The starting design is a 72-residue minibinder against a rhodanese-like domain-containing protein from Bacillales.

Target: MSGKELKNIVEKKGKQFIDVRTVGEYRGNHMKGFQNIPLNELASKANQLDKNKEVIVICQSGMRSKQAAKMLKKLGFQQVINVSGGMNAL

Starting design: QELTIEVFGNPTPRRRRVIRRIRRIIRRLQRRGHGITFTVTYDEEGEDNPGVENLIPTVMFIIYLWIRSQNQ

In silico complex, binder last:
Amino acid sequence: MSGKELKNIVEKKGKQFIDVRTVGEYRGNHMKGFQNIPLNELASKANQLDKNKEVIVICQSGMRSKQAAKMLKKLGFQQVINVSGGMNAL
Amino acid sequence: QELTIEVFGNPTPRRRRVIRRIRRIIRRLQRRGHGITFTVTYDEEGEDNPGVENLIPTVMFIIYLWIRSQNQ
């Protein structure tokens, strides 16, 4: 299975891939399929996300995305996945 | 380079079986020298959520991206 085929399957299952880095970091490079919601905007924009679907969060090193994962869980999101190590690992 | 995948949620019996399968795959990768860690944090407040998506495709996708990054 190619990476493109796997990515399409994950996207079609309604998963929500969020990059919580700054706009500048995201525009400099990012993974296809991740939308940008900077950490400082996440609480106010969380209502744009579906709390009943998986949310996958990433940042540069994993520290901001762990904070994001904890915030989303407190806001009622049912399953949040943090990729610790972040973009540095990917 | 190390990859850590942290899952927050309440595993059901079905998800426990899925998690065991993922851990088996990860142990095989670890024996080959890959620095992958997989952790699950249970929410003991006990919310039962029947609509949660299948975890295997998500984890496999993340591992795929990580392996691809090592080949560049």

Every structure here is a prediction, and every verdict on binding is inferred from those predictions, not measured.

The binder's first strand pairs with a target strand, with backbone hydrogen bonds from Thr4, Glu6 and Phe8 to target Ser84, Asn82 and Val80. Its second helix lies alongside, setting Leu55, Phe61, Ile62, Leu65 and Trp66 against a largely nonpolar target surface that includes Leu6, Phe17, Met31, Ile81, Val83 and Leu90. Binder Glu6 and Asp43 form salt bridges with target Lys66 and Lys73.

Each mutant is built on the incumbent, the best design so far, and compared with it. Swaps are always in the binder.

## Mutant 1

In Asp43Asn/Pro57Tyr/Tyr64Glu/Leu65Met, the outgoing Asp43 pairs with target Lys73, Pro57 grazes target Leu6 and Val10, Tyr64 hydrogen-bonds to the target Gly3 backbone, and Leu65 rests on target Met31. The mutant is predicted to bind worse and is dropped. It has no reliable placement on the target. Losing the salt bridge may contribute, but the swaps cannot be separated.

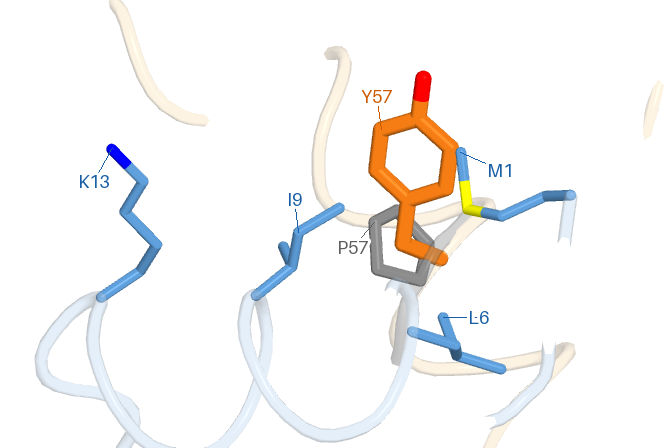
Pro57Tyr near target Met1, Leu6, Ile9 and Lys13, with the old side chain gray, the new one orange and target residues blue. The close-ups each come from a single predicted structure, whose polar contacts are dashed; the discussion ignores those that don't recur across predictions.

## Mutant 2

Glu2Arg/Asn54Gln replaces two residues with faint contacts, Glu2 at target Ala89 and Asn54 at target Lys13, Lys15 and Glu54. Predicted affinity is higher, and this becomes the incumbent. Arg2 remains marginal, while Gln54 hydrogen-bonds to target Lys15, plausibly because its amide reaches farther. Binder Phe8 also gains packing on target Lys73 and Val80.

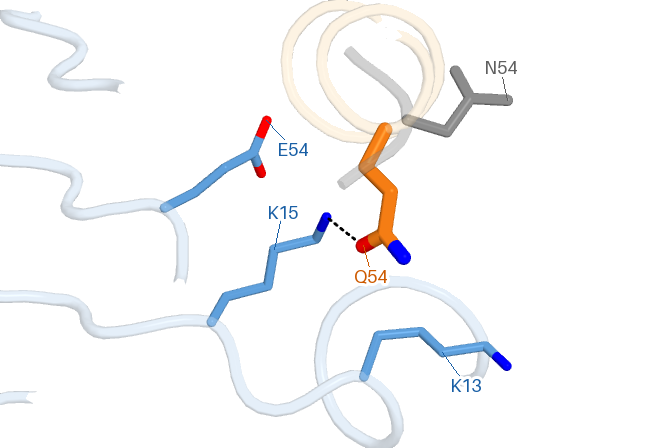
Asn54Gln with target Lys13, Lys15 and Glu54.

## Mutant 3

Arg2Asn/Glu47Ala alters residues that only brush target Ala89 and Gln78, respectively. Predicted affinity is about the same, so the incumbent stays. The replacements are equally peripheral. That Arg2 can go suggests Gln54 was the more useful part of the previous pair.

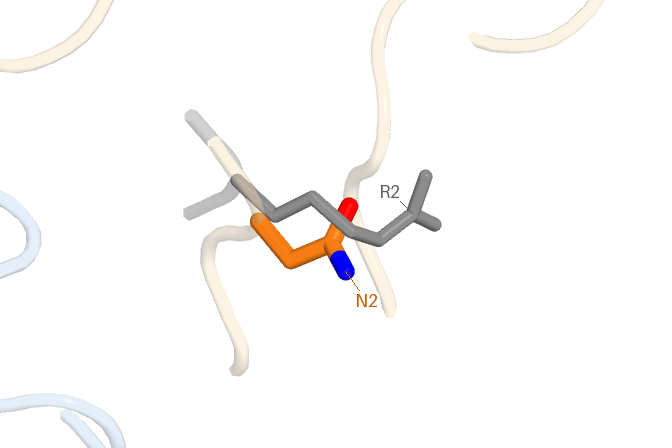
Arg2Asn, with no target residue close enough to draw.

## Mutant 4

Gly51Ala adds a methyl group early in the second helix, where the glycine scarcely meets target Gln79. The mutant is predicted to bind far better and takes over. Ala51 nestles against target Lys53 and Gln79, and its backbone hydrogen-bonds to the latter. Alanine favors a helix more than glycine does, so it probably steadies this segment as well as adding contact.

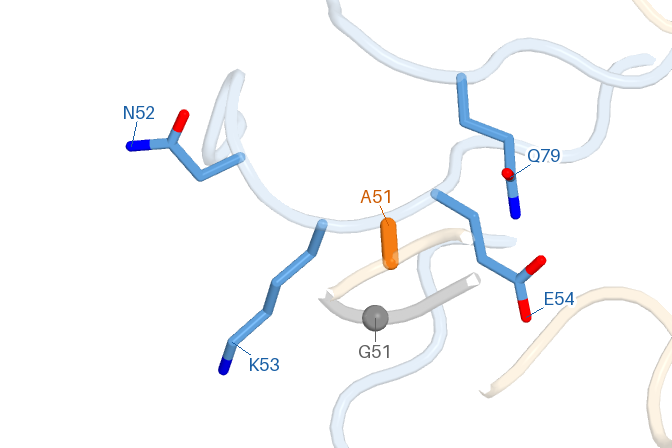
Gly51Ala with target Asn52, Lys53, Glu54 and Gln79.

## Mutant 5

Next is Leu3Ile/Asp43Lys/Val52Glu/Tyr64Asn. Leu3 lightly touches target Val83 and Ala89, Asp43 bridges to target Lys73, Val52 skims target Gln79, and Tyr64 now leans on target Leu6. The result is far inferior by the score and is discarded. No dependable pose emerges. Putting lysine opposite target Lys73 could turn attraction into repulsion, though any of the swaps may share the blame.

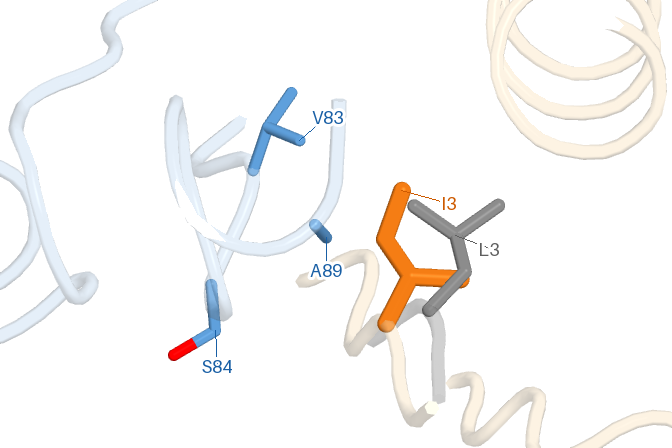
Leu3Ile with target Val83, Ser84 and Ala89.

## Mutant 6

Gly9Ala sits in the first strand, where the glycine is in faint contact with target Lys73 and Gln78. Predicted binding is essentially unchanged, and the swap is not kept. Ala9 also touches little. Binder Asn10 gains a backbone hydrogen bond to target Gln78, but Asn49 loses its bond to target Asn52, so gains and losses may cancel.

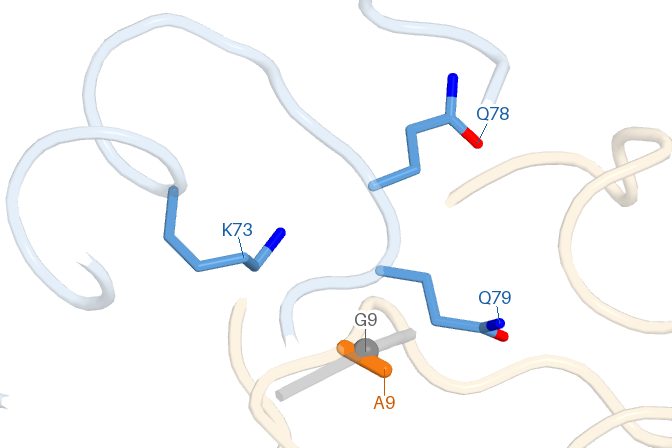
Gly9Ala with target Lys73, Gln78 and Gln79.

## Mutant 7

Glu6Trp/Val7Ile/Phe8Tyr/Asn49Gln centers on the paired strand. Glu6 engages target Lys66 and Asn82, Val7 grazes target Val80 and Ile81, Phe8 lies on target Ala69, Lys73 and Val80, and Asn49 contacts target Asn52 and Gln78. Predicted affinity is much lower, and the incumbent stands. The complex cannot be modelled with confidence. Trading a salt bridge for a bulky indole beside the strand pairing is one plausible cause.

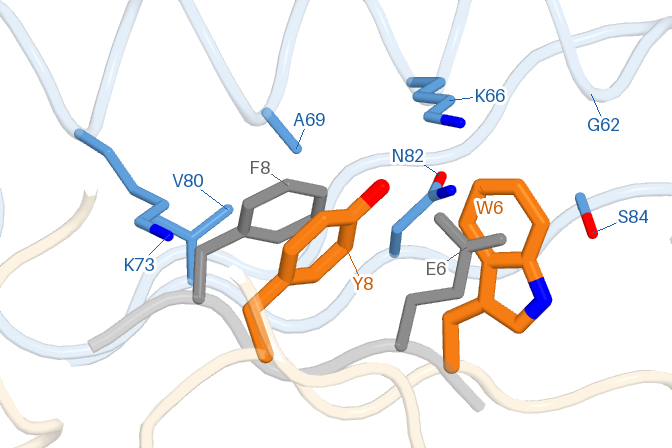
Phe8Tyr and Glu6Trp with target Gly62, Lys66, Ala69, Lys73, Val80, Asn82 and Ser84.

## Mutant 8

In Asn49His/Arg68Lys, Asn49 starts out hydrogen-bonded to target Asn52 and resting on target Gln78, while Arg68 just reaches target Gly3. This mutant is inferior by the score and is set aside. His49 preserves the asparagine's contacts, but Lys68 makes no lasting one, and binder Ser69 loses its bond to the target Ala89 backbone. The helix end may have loosened.

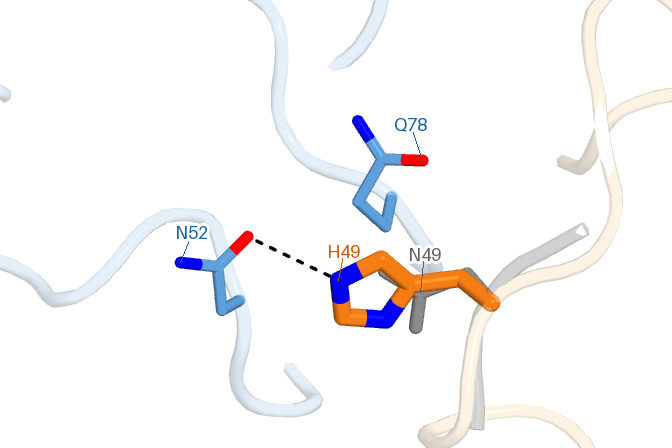
Asn49His with target Asn52 and Gln78.

## Mutant 9

Gly9Ala/Ala51Gly/Gln54Asn/Tyr64Arg involves Gly9, near target Lys73 and Gln78; Ala51, against target Lys53 and Gln79; Gln54, bonded to target Lys15; and Tyr64, on target Leu6. It is predicted to bind worse and goes no further. Ala9 meets target Gln79, but Gly51 and Arg64 have no stable partner, and Asn54 lacks the hydrogen bond. Undoing the earlier gains at binder positions 51 and 54 is the likeliest explanation.

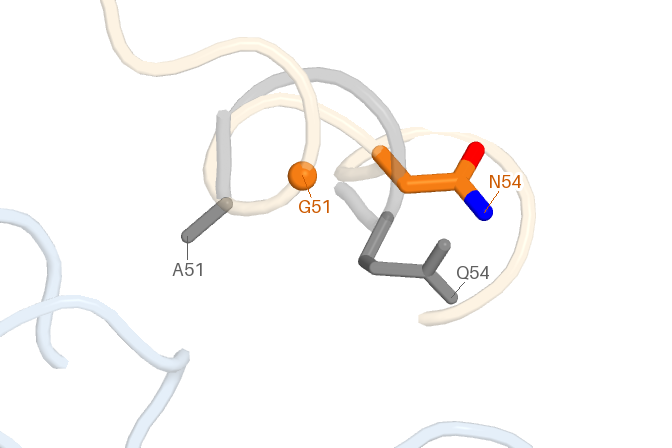
Ala51Gly and Gln54Asn, with the old binder laid onto the new pose and no target residue close enough to draw.

## Mutant 10

Gly9Ala/Phe61Leu/Tyr64Arg/Trp66Tyr changes the lightly engaged Gly9 and three aromatics: Phe61 on target Leu6, Val10 and Phe17, Tyr64 on target Leu6, and Trp66 on target Ala89. The mutant is superior by the score, and all four swaps carry forward. Leu61 fits among target Met1, Leu6, Ile9 and Phe17, while Ala9, Arg64 and Tyr66 touch only lightly. Binder Asn10 extends the backbone pairing to target Gln78, and Phe8 gains target Lys66 and Lys70. Leucine may suit its nonpolar patch better than a rigid ring, though it is never tested alone.

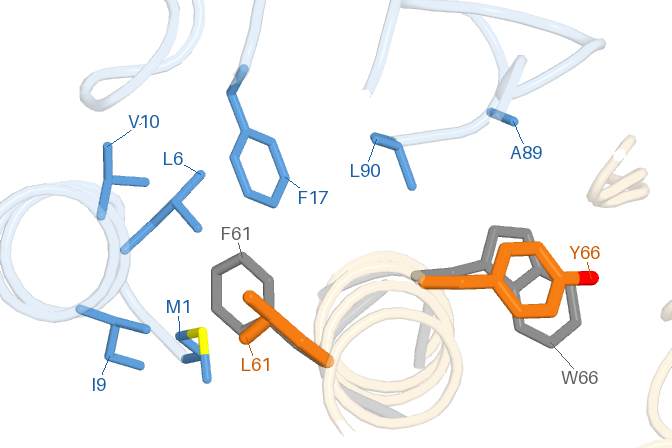
Phe61Leu and Trp66Tyr with target Met1, Leu6, Ile9, Val10, Phe17, Ala89 and Leu90.

## Mutant 11

Leu3Phe/Asn10Val/Tyr66Arg/Arg68Phe follows. Leu3 brushes target Val83 and Ser84, Asn10 hydrogen-bonds to target Lys73 and Gln78, Tyr66 skims target Ala89 and Leu90, and Arg68 lies on target Met1. Predicted affinity is far lower, so the incumbent remains. Phe3 and Arg66 both press on target Ala89, and Phe68 covers target Met1 and Ser2, but Val10 loses steady contact. The added packing may not repay the loss of the Asn10 bonds.

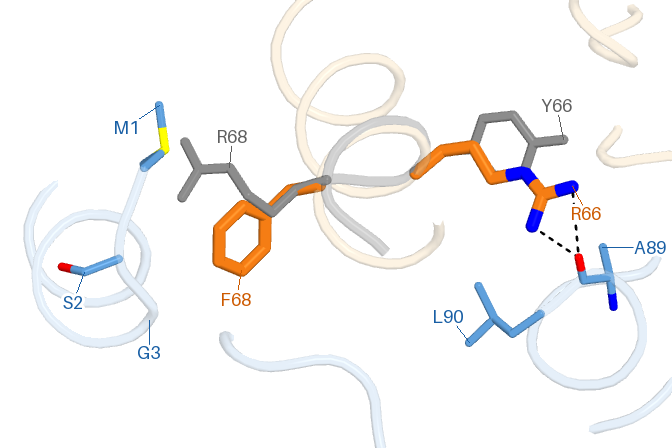
Arg68Phe and Tyr66Arg with target Met1, Ser2, Gly3, Ala89 and Leu90, the old binder laid onto the new pose.

## Mutant 12

Ala51Tyr puts a large ring where alanine contacts target Lys53, Glu54 and Gln79. The score is about level, and alanine is retained. Tyr51 lies on target Asn52 and Lys53, giving up the bond to target Gln79. The site seems open enough for bulk, so the earlier gain may owe more to leaving glycine than to an exact fit.

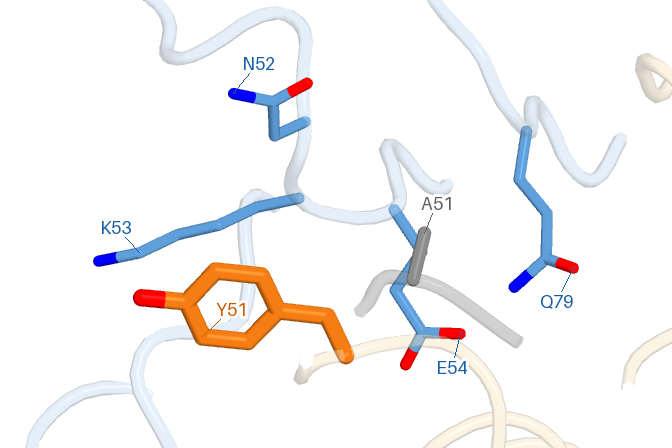
Ala51Tyr with target Asn52, Lys53, Glu54 and Gln79.

## Mutant 13

Leu3Gly/Leu55Gln removes two leucines, the first grazing target Val83 and Ser84, the second seated on target Gln79 and Ile81. This mutant is predicted to bind much worse and is rejected. Its placement is uncertain. Glycine could destabilize the strand, and a polar amide is probably a poor partner for target Ile81.

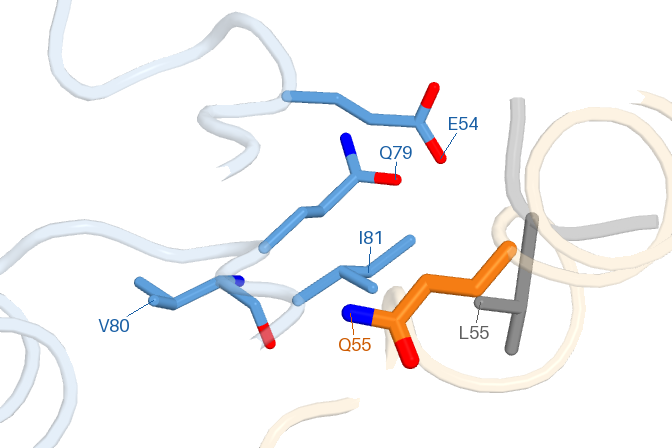
Leu55Gln with target Glu54, Gln79, Val80 and Ile81.

## Mutant 14

Pro50Glu/Ser69Ala edits both ends of the second helix. Pro50 hardly touches target Asn52, while Ser69 bonds to the target Ala89 backbone and rests on target Leu90. The pair is predicted to bind better and becomes the incumbent. Glu50 lies against target Lys53, Ala69 keeps the Leu90 contact, and binder Ala51 gains a backbone hydrogen bond to target Asn52. An acid beside a lysine and a helix-favoring alanine could each help.

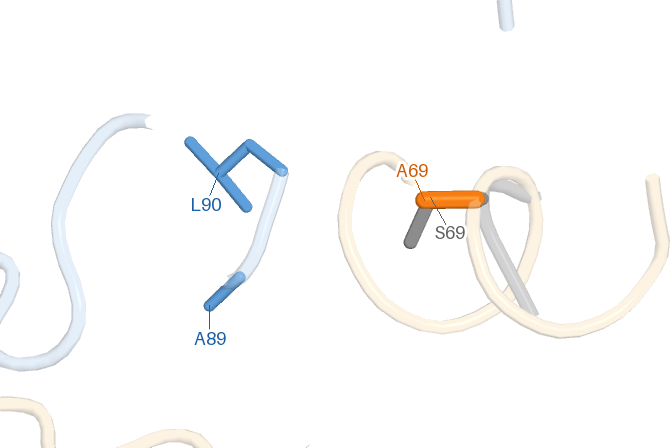
Ser69Ala with target Ala89 and Leu90.

## Mutant 15

Leu55Ile/Leu65Val introduces beta-branched side chains where Leu55 meets target Gln79 and Ile81, and Leu65 meets target Met1, Leu6 and Met31. Predicted affinity holds roughly steady, and the leucines stay. Ile55 keeps only target Gln79, and Val65 is left with glancing contacts. The thinner packing does not explain the even result, though both positions remain aliphatic.

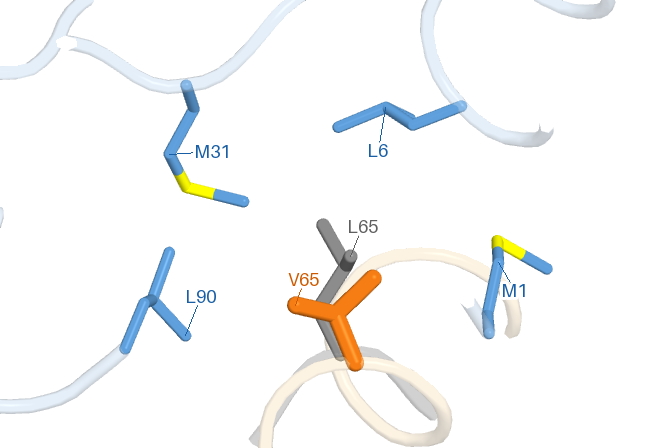
Leu65Val with target Met1, Leu6, Met31 and Leu90.

## Mutant 16

Leu55Trp enlarges the residue lying on target Gln79 and Ile81. By the score it is far inferior, and it is not adopted. Trp55 hydrogen-bonds to target Glu54 and Gln79 but leaves target Ile81, and binder Asn10 loses its bonds to target Lys73 and Gln78. Since isoleucine also leaves Ile81 without evident cost, the likelier problem is that the indole's bulk displaces the neighboring strand.

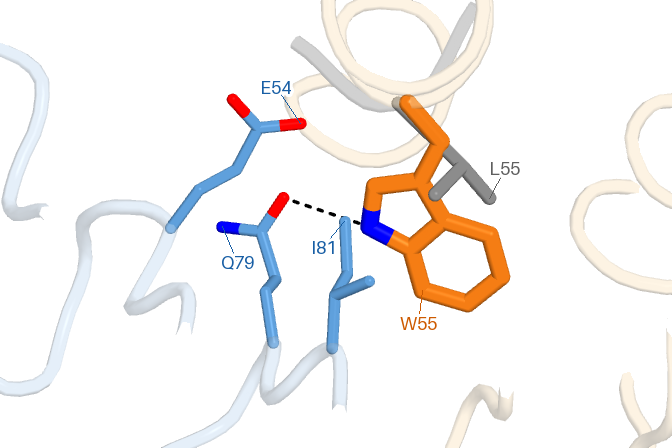
Leu55Trp with target Glu54, Gln79 and Ile81.

## Mutant 17

In Asn10Pro/Thr12Ser/Leu61Arg/Leu65Gln, Asn10 begins bonded to target Lys73 and Gln78, and Thr12 has no regular partner. Both leucines contact target Met1 and Leu6, with Leu61 also on target Ile9 and Leu65 on target Met31. Predicted affinity is lower, leaving the incumbent in place. Pro10 touches target Gln78 without the hydrogen bonds, Ser12 stays free, Gln65 makes little contact, and Arg61 brings its positive charge close to target Lys15. Repulsion, lost bonds and lost nonpolar packing may all contribute.

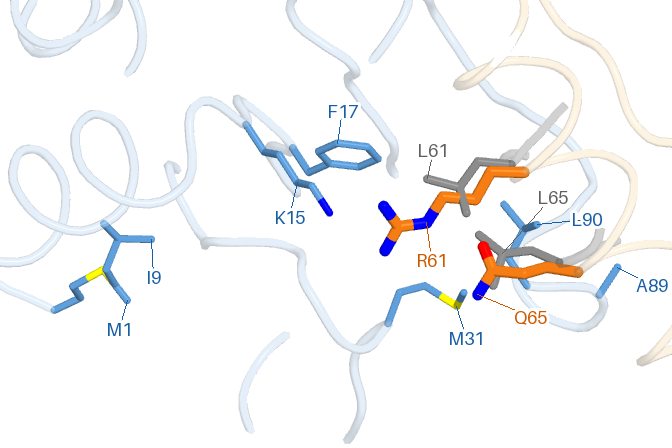
Leu61Arg and Leu65Gln with target Met1, Ile9, Lys15, Phe17, Met31, Ala89 and Leu90.

## Mutant 18

Leu3Ala/Phe8Lys replaces Leu3, which skims target Val83 and Ser84, and Phe8, whose ring lies among target Lys66, Ala69, Lys70 and Lys73. The mutant is predicted to bind far worse and is discarded. No trustworthy pose is found. The ring probably suits the hydrocarbon stems of those lysines, whereas another lysine would face their charges. Shortening Leu3 may also matter.

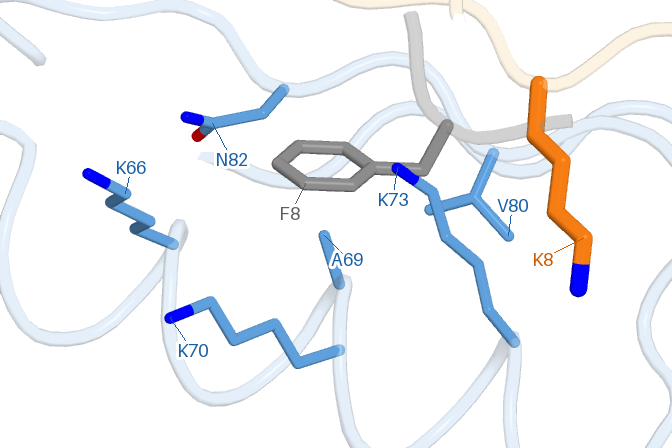
Phe8Lys with target Lys66, Ala69, Lys70, Lys73, Val80 and Asn82.

## The final design

The overall best is mutant 14, which is predicted to bind far better than the start and has a confidently modelled interface. It carries Glu2Arg/Gly9Ala/Pro50Glu/Gly51Ala/Asn54Gln/Phe61Leu/Tyr64Arg/Trp66Tyr/Ser69Ala.

Final sequence: QRLTIEVFANPTPRRRRVIRRIRRIIRRLQRRGHGITFTVTYDEEGEDNEAVEQLIPTVMLIIRLYIRAQNQ

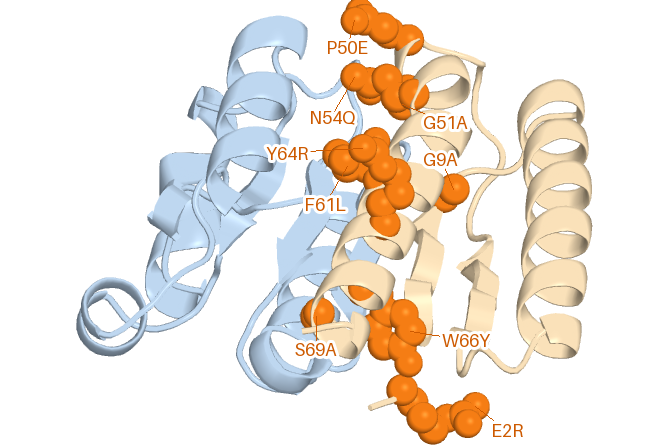
The whole final complex, with the target pale blue, the binder pale orange and side chains that differ from the start as orange spheres.

## What this target wants

The predictions favor a binder strand paired with the target from Gln78 to Ser84, through the backbones of binder Thr4, Glu6, Phe8 and Asn10. They favor phenylalanine at binder position 8 among the target's lysines, with Asn10 and Asp43 as polar partners for target Lys73.

Along the binder helix, the clearest predicted gain comes from alanine in place of glycine at 51, where tyrosine is also tolerated. Glu50 beside target Lys53, and Gln54 and Thr58 near target Lys15 and Glu54, suit the polar edge. The nonpolar surface appears to prefer moderate aliphatic side chains at binder positions 55, 61, 62 and 65, with alanine at 69 against target Leu90.

The predictions argue against tryptophan at binder position 55 and glycine at 51. Less certainly, because these swaps come only in groups, they disfavor positive charge at 8, 43 or 61, polar residues at 55 or 65, and losing the hydrogen bonds of Asn10. Binder Leu3 also looks worth keeping: it touches the target little, yet every mutant that changes it is predicted to bind far worse, always with other swaps present.